# A binder for the LigA-type domain of an alphaproteobacterial dioxygenase

A phenylalanine near the start of a helix, just after a pair of glycines, is the landmark of this site: a broad, exposed aromatic ring with methionines and leucines around it. The target that carries it is the LigA subunit domain-containing protein of an extradiol ring-cleavage dioxygenase, LigAB, from Alphaproteobacteria. Enzymes of this class open aromatic rings. The binder is a small helical protein of 87 residues.

The structures and the outcomes below are all computational: whether a variant binds better, worse or equally well is predicted, not measured in an experiment.

Target sequence: MTQIATERALWDVTSGPDKIQQYMADPDAFLAPYGMSDEEKALMKEKNVKALADQGHSHMLLMLFFVAVSGGFSALPEYLGALNGPAQ

Starting binder sequence: SEEERRKELLAEIAYLIMMIHYYAAKEKGRSEEEIEKALRYFRRFLRRVMGLEIDLEEARRRARRALKESSAEELIKELKELLRRWR

Structure prediction before any mutation:
Amino acid sequence: MTQIATERALWDVTSGPDKIQQYMADPDAFLAPYGMSDEEKALMKEKNVKALADQGHSHMLLMLFFVAVSGGFSALPEYLGALNGPAQ
Amino acid sequence: SEEERRKELLAEIAYLIMMIHYYAAKEKGRSEEEIEKALRYFRRFLRRVMGLEIDLEEARRRARRALKESSAEELIKELKELLRRWR
């Protein structure tokens, strides 16, 4: 149930530039209405895409979220490293 | 123009991301429906967030070629090279 809420939040953050800006300005306020657990909110705020992927969230959606909140496509190498662990 | 060149590079980055996604999804045995849904979502993101229109049929053609001619590791290496130029 909270996994669905987290998926909704991820889709909404990545839905357009206004939502990205709104999320970046105050993530707690953005996430408050979604019925997410404190753990899931923390994972999003920490950009812990590895943990979110392990919970079963879409890798495309996680990539877009990471890119959106990390300054664009130049963050993709960092995303790939985070997803595969510290060695790469 | 410089703006046109940046749009072309962004499009190449986007196609390569779609190729990598398609490759990984096929290796995991994902259905064509799941793959297509993710590609349509990515196209919508590119349009709304990046101002870039891409051709899904061209993306599909490139992805199918990549499955025959490349490895995921090669595609990721190419992506990192393009991203270096993007900055």
């Amino acid at each position: 149930m909270t996994q669905i809420a987290t998926e909704r939040a991820l889709w909404d953050v990545t839905s357009g530039p206004d939502k990205i800006q709104q999320y970046m300005a105050d993530p707690d306020a953005f996430l408050a209405p979604y019925g997410m657990s404190d753990e899931e909110k923390a994972l999003m705020k920490e950009k812990n895409v590895k943990a979110l992927a392990d919970q079963g969230h879409s890798h495309m959606l996680l990539m877009l979220f990471f890119v959106a909140v990390s300054g664009g496509f130049s963050a993709l190498p960092e995303y790939l490293g985070a997803l595969n662990g510290p060695a790469q | 123009s410089e703006e046109e060149r940046r749009k072309e590079l962004l499009a190449e980055i986007a196609y390569l991301i779609m190729m990598i996604h398609y490759y990984a999804a096929k290796e995991k045995g994902r259905s064509e429906e799941e793959i297509e849904k993710a590609l349509r979502y990515f196209r919508r993101f590119l349009r709304r967030v990046m101002g870039l229109e891409i051709d899904l049929e061209e993306a599909r053609r490139r992805a199918r070629r990549a499955l025959k001619e490349s490895s995921a590791e090669e595609l990721i290496k190419e992506l990192k090279e393009l991203l270096r130029r993007w900055r």

The landmark is the target's Phe73. In the starting model, helices 1, 2 and 4 of the binder all reach it. Around it lie the target's Met60, Met63, Leu64, Leu76 and Pro77, all greasy. Toward the other end of the site, the target's Trp11, Thr14, Ser15, Gly16 and Ile20 offer a more mixed surface with some polar groups. Each variant below is compared with the current lead, which changes only when a variant improves on it.

## Lysine in place of Arg48

Arg48 sits on helix 2 of the binder, where it makes only slight contact with the target's Ser15 and Pro17. The mutation to lysine keeps the positive charge but changes the group that carries it.

The variant is disfavored by the calculation, and Arg48 stays. The model does not settle on a reliable position for Lys48, so its contacts cannot be read. Arginine's broader, flatter head can form more hydrogen bonds than lysine's, which may be why charge alone does not replace it.

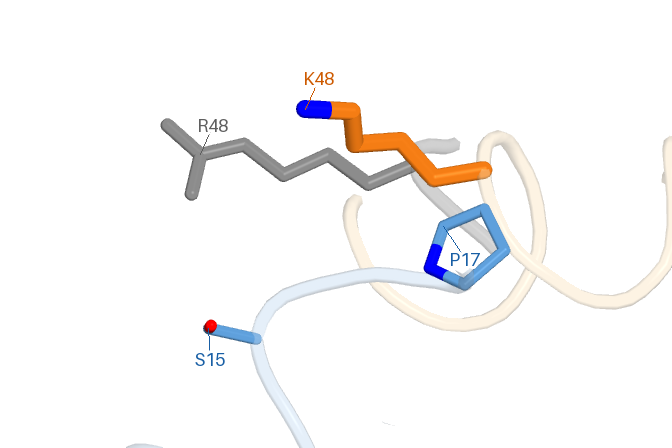
Lysine (orange) in place of the binder's Arg48 (gray), with the target's Ser15 and Pro17 in blue. Throughout, dashed lines are the polar contacts of just the one model drawn; some don't hold up in repeat predictions, and the text doesn't count them.

## Asparagine in place of Ala38 and of Arg87

Ala38, on helix 2, rests against the target's Met60. Arg87, at the binder's tail, only grazes the target's Ser74. Both become asparagine in this variant.

The pair brings a predicted gain, and both mutations enter the current lead. Asn38 keeps the contact with Met60, while Asn87 now hydrogen-bonds to Ser74 and sits closely against it. A short polar side chain plausibly suits a serine, but the two mutations come together, so neither can be credited alone.

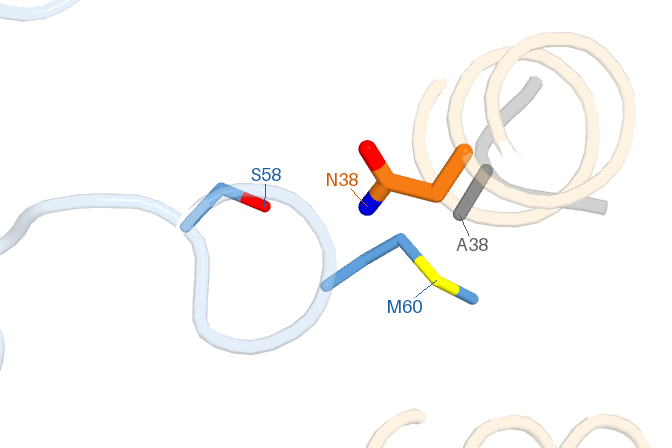
Asparagine in place of the binder's Ala38, with the target's Ser58 and Met60.

## Tyrosine in place of Leu79

Leu79 is on helix 4, at the margin of the interface, in slight contact with the target's Leu80. Tyrosine is larger and adds a hydroxyl group.

A large predicted loss follows, and the current lead keeps Leu79. Tyr79 has no dependable placement in the model. Its extra bulk may be hard to accommodate here.

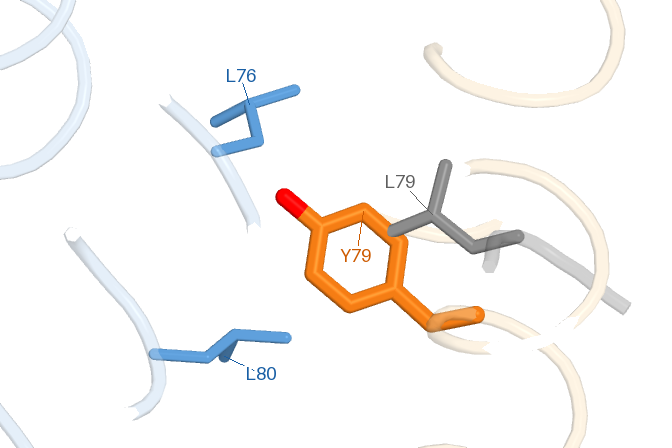
Tyrosine in place of the binder's Leu79, with the target's Leu76 and Leu80.

## Arginine in place of Glu78

Glu78, also on helix 4, has no steady contact with the target. The mutation reverses its charge from negative to positive.

The calculation favors this variant, and Arg78 joins the current lead. The new side chain has no steady target contact either, so the contacts do not explain the gain.

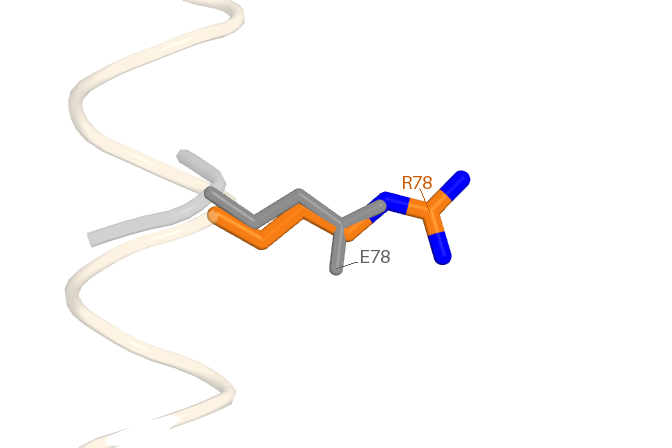
Arginine in place of the binder's Glu78, with no target residue close enough to be drawn.

## Arginine in place of Glu8, valine in place of His21

Both positions are on helix 1. Glu8 touches nothing steadily on the target, whereas His21 lies against Met60. One mutation reverses a charge; the other swaps an aromatic, polar ring for a small greasy side chain.

Together they are strongly disfavored by the calculation, and neither is kept. Val21 still meets the target's Met60, and Arg8 remains without a steady partner. Elsewhere, the binder's Asn87 loses its hydrogen bond to Ser74. The variant does not show which mutation does the harm.

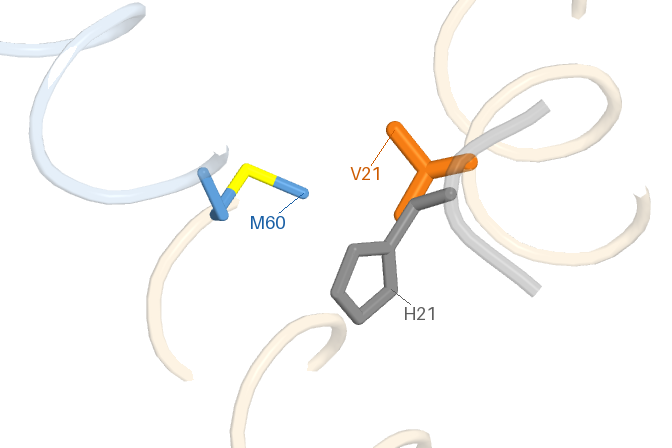
Valine in place of the binder's His21, with the target's Met60.

## Leucine in place of Ile17

Ile17, in the middle of helix 1, packs against the target's Met63, Phe73 and Leu76. Leucine has the same size and greasiness but branches one carbon further along.

The result is a predicted loss, and Ile17 stays in the current lead. Leu17 touches the same three residues, and His21 even gains contact with the target's His59 and Met63. The contacts therefore give no reason for the loss; a subtle difference in shape is possible.

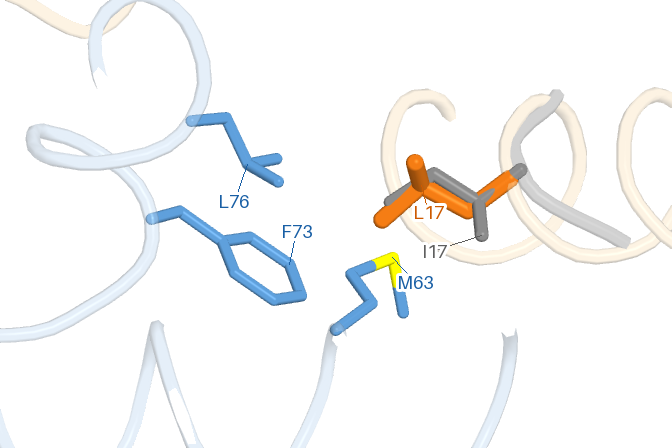
Leucine in place of the binder's Ile17, with the target's Met63, Phe73 and Leu76.

## Glutamate in place of Arg30, phenylalanine in place of Leu46

Arg30 lies in a loop away from any steady target contact. Leu46, on helix 2, packs against Phe73. The variant reverses the charge at the first position and puts a larger, aromatic side chain at the second.

The calculation disfavors the pair by a wide margin, and the current lead is unchanged. Phe46 loses its hold on the target, the binder's Phe42 loses Phe73, and Asn87 loses Ser74. The larger ring may not fit where leucine did, though the change at position 30 cannot be excluded as a cause.

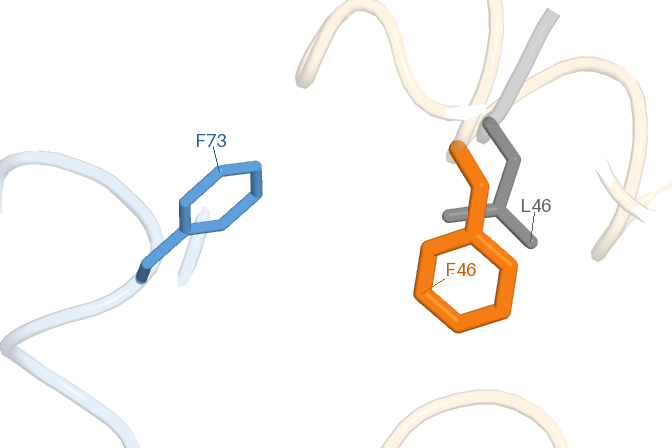
Phenylalanine in place of the binder's Leu46, with the target's Phe73.

## Methionine in place of Phe42

Phe42, on helix 2, packs against the target's Met60, Met63, Leu64 and Phe73. Methionine replaces its rigid ring with a slim, flexible chain.

This variant is a predicted gain, and Met42 becomes part of the current lead. Met42 keeps Met60 and Leu64 but gives up Met63 and Phe73, while the neighboring Phe45 of the binder now reaches Phe73. A flexible side chain may simply fit better among its neighbors than a ring.

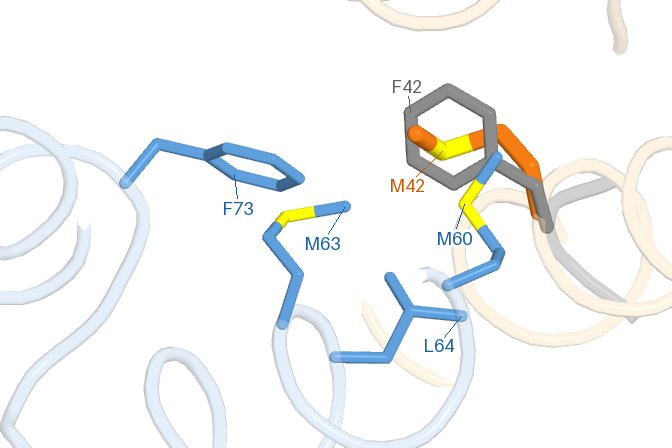
Methionine in place of the binder's Phe42, with the target's Met60, Met63, Leu64 and Phe73.

## Valine in place of His21

Here the mutation at His21 stands alone, in a lead that now carries Met42. His21 still packs against the target's Met60.

Again there is a large predicted loss, and His21 is retained. Val21 has no trustworthy position in the model. Valine is shorter and cannot form the polar interactions open to histidine, which may explain the loss. The predicted harm therefore does not need Arg8 beside it.

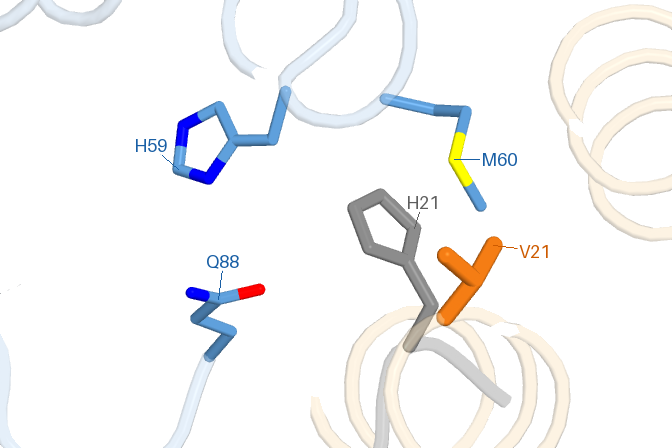
Valine in place of the binder's His21, laid onto the earlier design's pose, with the target's His59, Met60 and Gln88.

## Glutamine in place of Lys80

Lys80 is on helix 4 and has no steady contact with the target. Glutamine removes its charge but leaves it polar.

The calculation sees practically no difference, and the current lead keeps Lys80. Gln80 finds no steady contact either, which fits a position with little direct part in binding.

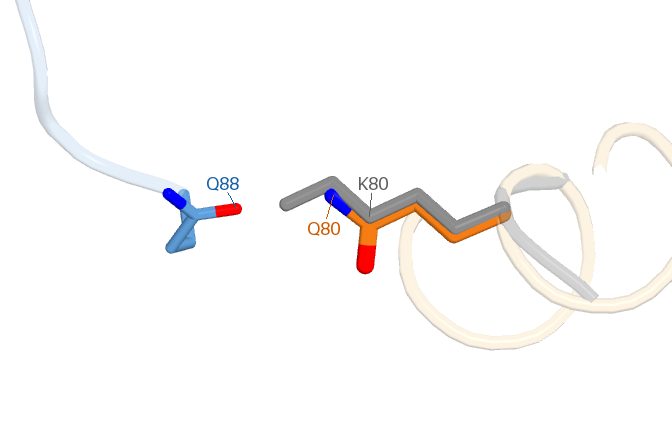
Glutamine in place of the binder's Lys80, with the target's Gln88.

## Tyrosine in place of Trp86

Trp86, near the end of helix 4, packs against Phe73. The mutation exchanges one aromatic side chain for a smaller one.

Predicted binding is essentially level, so Trp86 remains. Tyr86 also packs against Phe73, and the adjacent Asn87 gains a hydrogen bond to the backbone of the target's Ser74. An aromatic ring of either size seems able to serve here.

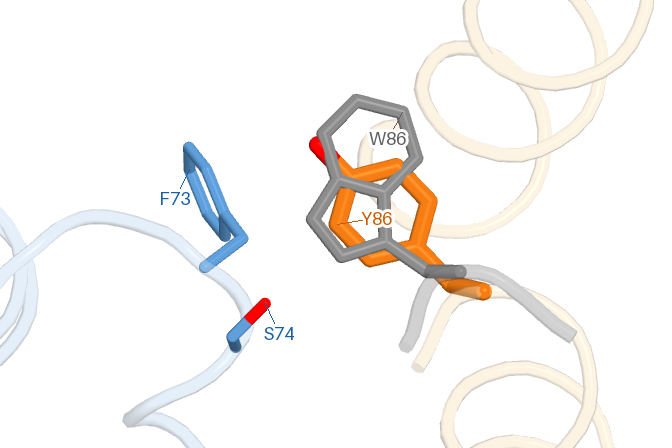
Tyrosine in place of the binder's Trp86, with the target's Phe73 and Ser74.

## Glycine in place of Leu10, leucine in place of Ile17

Leu10 and Ile17 both lie on helix 1. Leu10 packs against Phe73; Ile17 packs against Met63, Phe73 and Leu76. The first mutation removes a side chain altogether, and the second is the isoleucine-to-leucine swap already described.

The combination is favored by the calculation, and both mutations enter the current lead. Gly10 has only faint contact with Phe73, but Ile13 now packs there, and Leu17 keeps all three of its partners. The binder's Tyr41 gains hydrogen bonds to the backbone of the target's Trp11 and Thr14, while Asn38 loses one to Ser58. Removing Leu10's bulk may make room for a better fit, but its effect is not isolated.

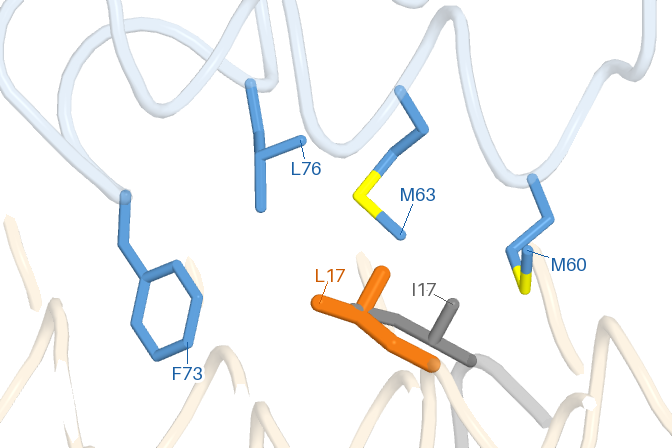
Leucine in place of the binder's Ile17, with the target's Met60, Met63, Phe73 and Leu76.

## Threonine in place of Met50

Met50, on helix 2, packs against the target's Gly72 and Phe73. Threonine is much shorter and carries a hydroxyl group.

The variant suffers a large predicted loss, and Met50 stays. No reliable placement emerges for Thr50. It is probably too short to cover the same surface.

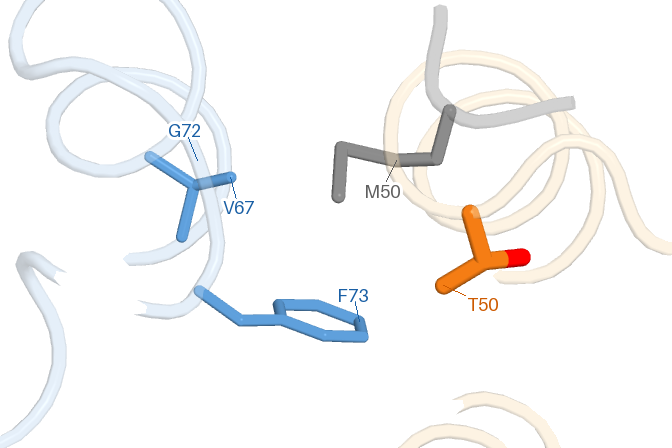
Threonine in place of the binder's Met50, laid onto the earlier design's pose, with the target's Val67, Gly72 and Phe73.

## Methionine in place of Val49

Val49, next to Met50 on helix 2, packs against the target's Ile20. Methionine is longer and still greasy.

The calculation rates the two as roughly equal, and Val49 is kept. Met49 holds Ile20 and also reaches Gly16 and Pro17, yet this wider contact brings no predicted benefit.

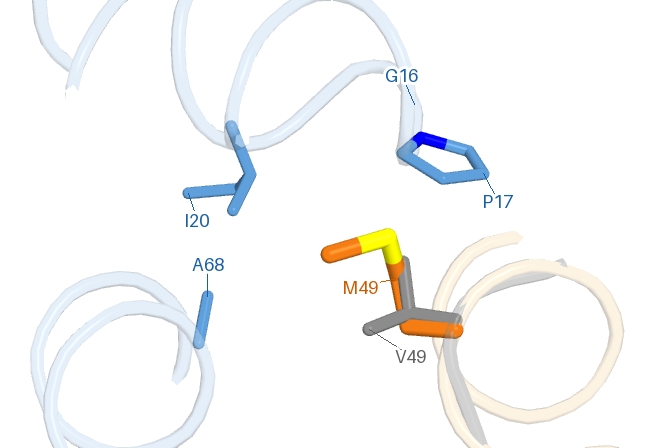
Methionine in place of the binder's Val49, with the target's Gly16, Pro17, Ile20 and Ala68.

## Glutamate in place of Leu46

Leu46 packs against Phe73. Glutamate puts a negative charge in its place.

This mutation is heavily disfavored by the calculation, and Leu46 stays. The model gives Glu46 no dependable position. A charged side chain is probably a poor match for a greasy aromatic surface.

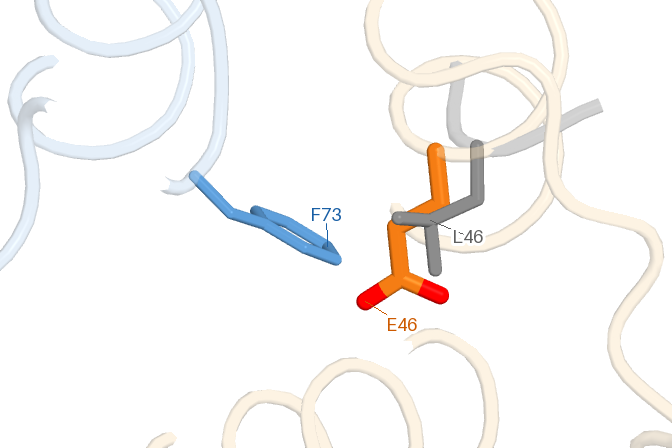
Glutamate in place of the binder's Leu46, laid onto the earlier design's pose, with the target's Phe73.

## Valine in place of Leu17 and of Phe45

Leu17 covers Met63, Phe73 and Leu76, while Phe45, on helix 2, packs against the target's Thr14, Leu64, Val67 and Ala68. Both become valine.

A large predicted loss results, and the current lead keeps both residues. Neither valine is placed reliably. Shortening two large contact residues probably leaves gaps, but their shares of the loss cannot be separated.

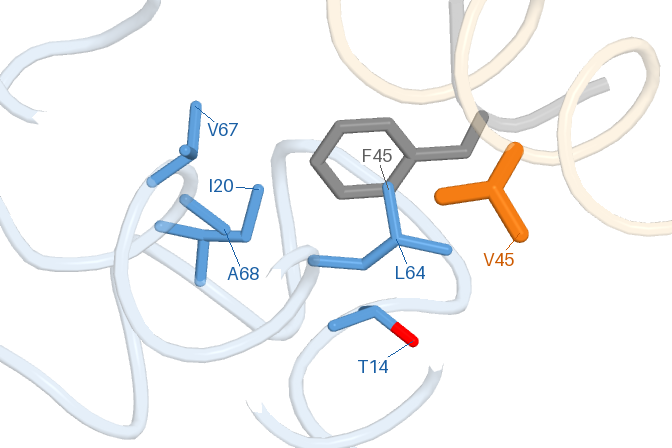
Valine in place of the binder's Phe45, with the target's Thr14, Ile20, Leu64, Val67 and Ala68.

## Methionine in place of Leu52, tyrosine in place of Leu79

Leu52, in the loop after helix 2, packs against Phe73. Leu79 still only brushes the target's Leu80. The variant changes both.

The pair is disfavored by the calculation, and neither mutation is adopted. Met52 keeps Phe73, and Tyr79 now packs against Leu76 and Leu80. These added contacts do not explain the loss, nor does the variant say which mutation causes it.

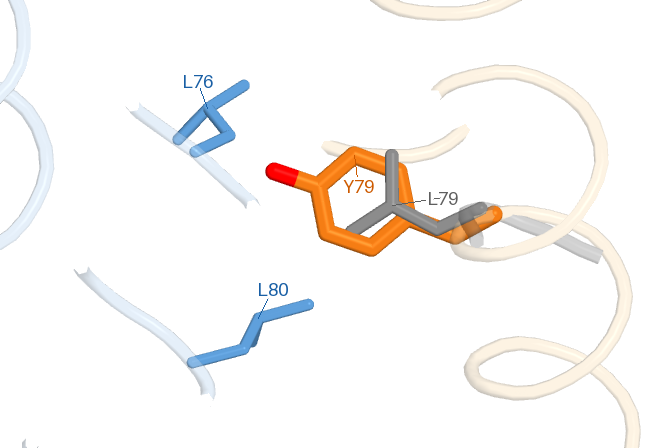
Tyrosine in place of the binder's Leu79, with the target's Leu76 and Leu80.

## Glutamine in place of Met50, isoleucine in place of Leu52

Met50 packs against Gly72 and Phe73, and Leu52 against Phe73. Glutamine is about as long as methionine but polar; isoleucine is a close relative of leucine.

Predicted binding is about the same, and the current lead stands. Gln50 and Ile52 both still pack against Phe73. Length may matter more than greasiness at position 50, since glutamine is long enough to keep a contact where threonine finds no reliable place.

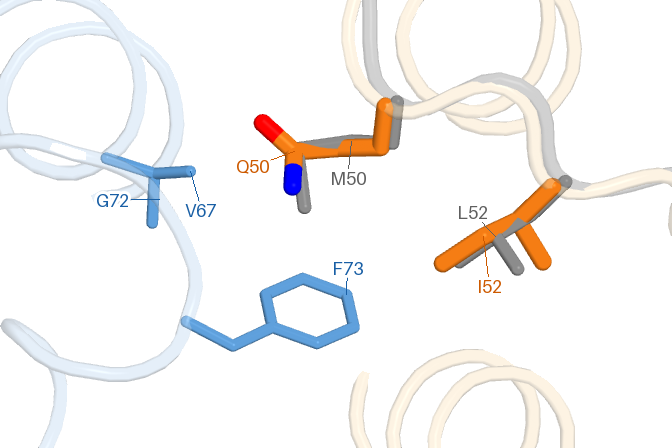
Glutamine in place of the binder's Met50 and isoleucine in place of Leu52, with the target's Val67, Gly72 and Phe73.

## The final design

The best design overall is the lead established with Gly10 and Leu17. It also carries Asn38, Met42, Arg78 and Asn87, and is predicted to be far better than the starting binder, with a confidently modelled interface.

Final binder sequence: SEEERRKELGAEIAYLLMMIHYYAAKEKGRSEEEIEKNLRYMRRFLRRVMGLEIDLEEARRRARRALKESSAEELIKRLKELLRRWN

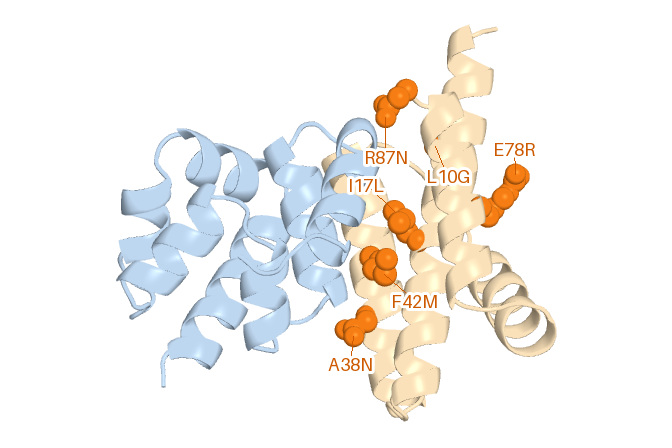
The whole final complex, with the target in pale blue, the binder in pale orange, and the side chains that differ from the start as orange spheres.

## What this target wants from a binder

The predictions favor a greasy, well-fitted cover over the target's Phe73. Leu46 is central to it: glutamate there is strongly disfavored, and so is phenylalanine, though the latter came with a second mutation. Position 50 favors a long side chain, methionine or possibly glutamine, over short threonine. Position 86 accepts tryptophan or tyrosine, and position 52 appears to tolerate leucine or isoleucine.

Over the target's Met60, the predictions favor histidine at position 21, not valine, and methionine over phenylalanine at position 42. Leucine at position 17 depends on its setting: it is disfavored alone in an earlier lead, but part of a gain beside Gly10 once Met42 is present. Large side chains at 17 and 45 look worth keeping, although they were shortened only together.

At the more polar end, Arg48 is favored over lysine; in the final model it hydrogen-bonds to the backbone of the target's Ser15 and packs against Pro17. Tyr41, never varied, hydrogen-bonds there too. Position 49 accepts valine or methionine. Near the target's Ser74, Asn87 makes a fitting polar contact, though its gain is shared with Asn38.

The predictions advise against a negative charge facing Phe73, short side chains where long ones fill the surface, and tyrosine at position 79. They also show that more contact does not guarantee a better design, and that a change such as Arg78 can help for reasons the contacts do not reveal.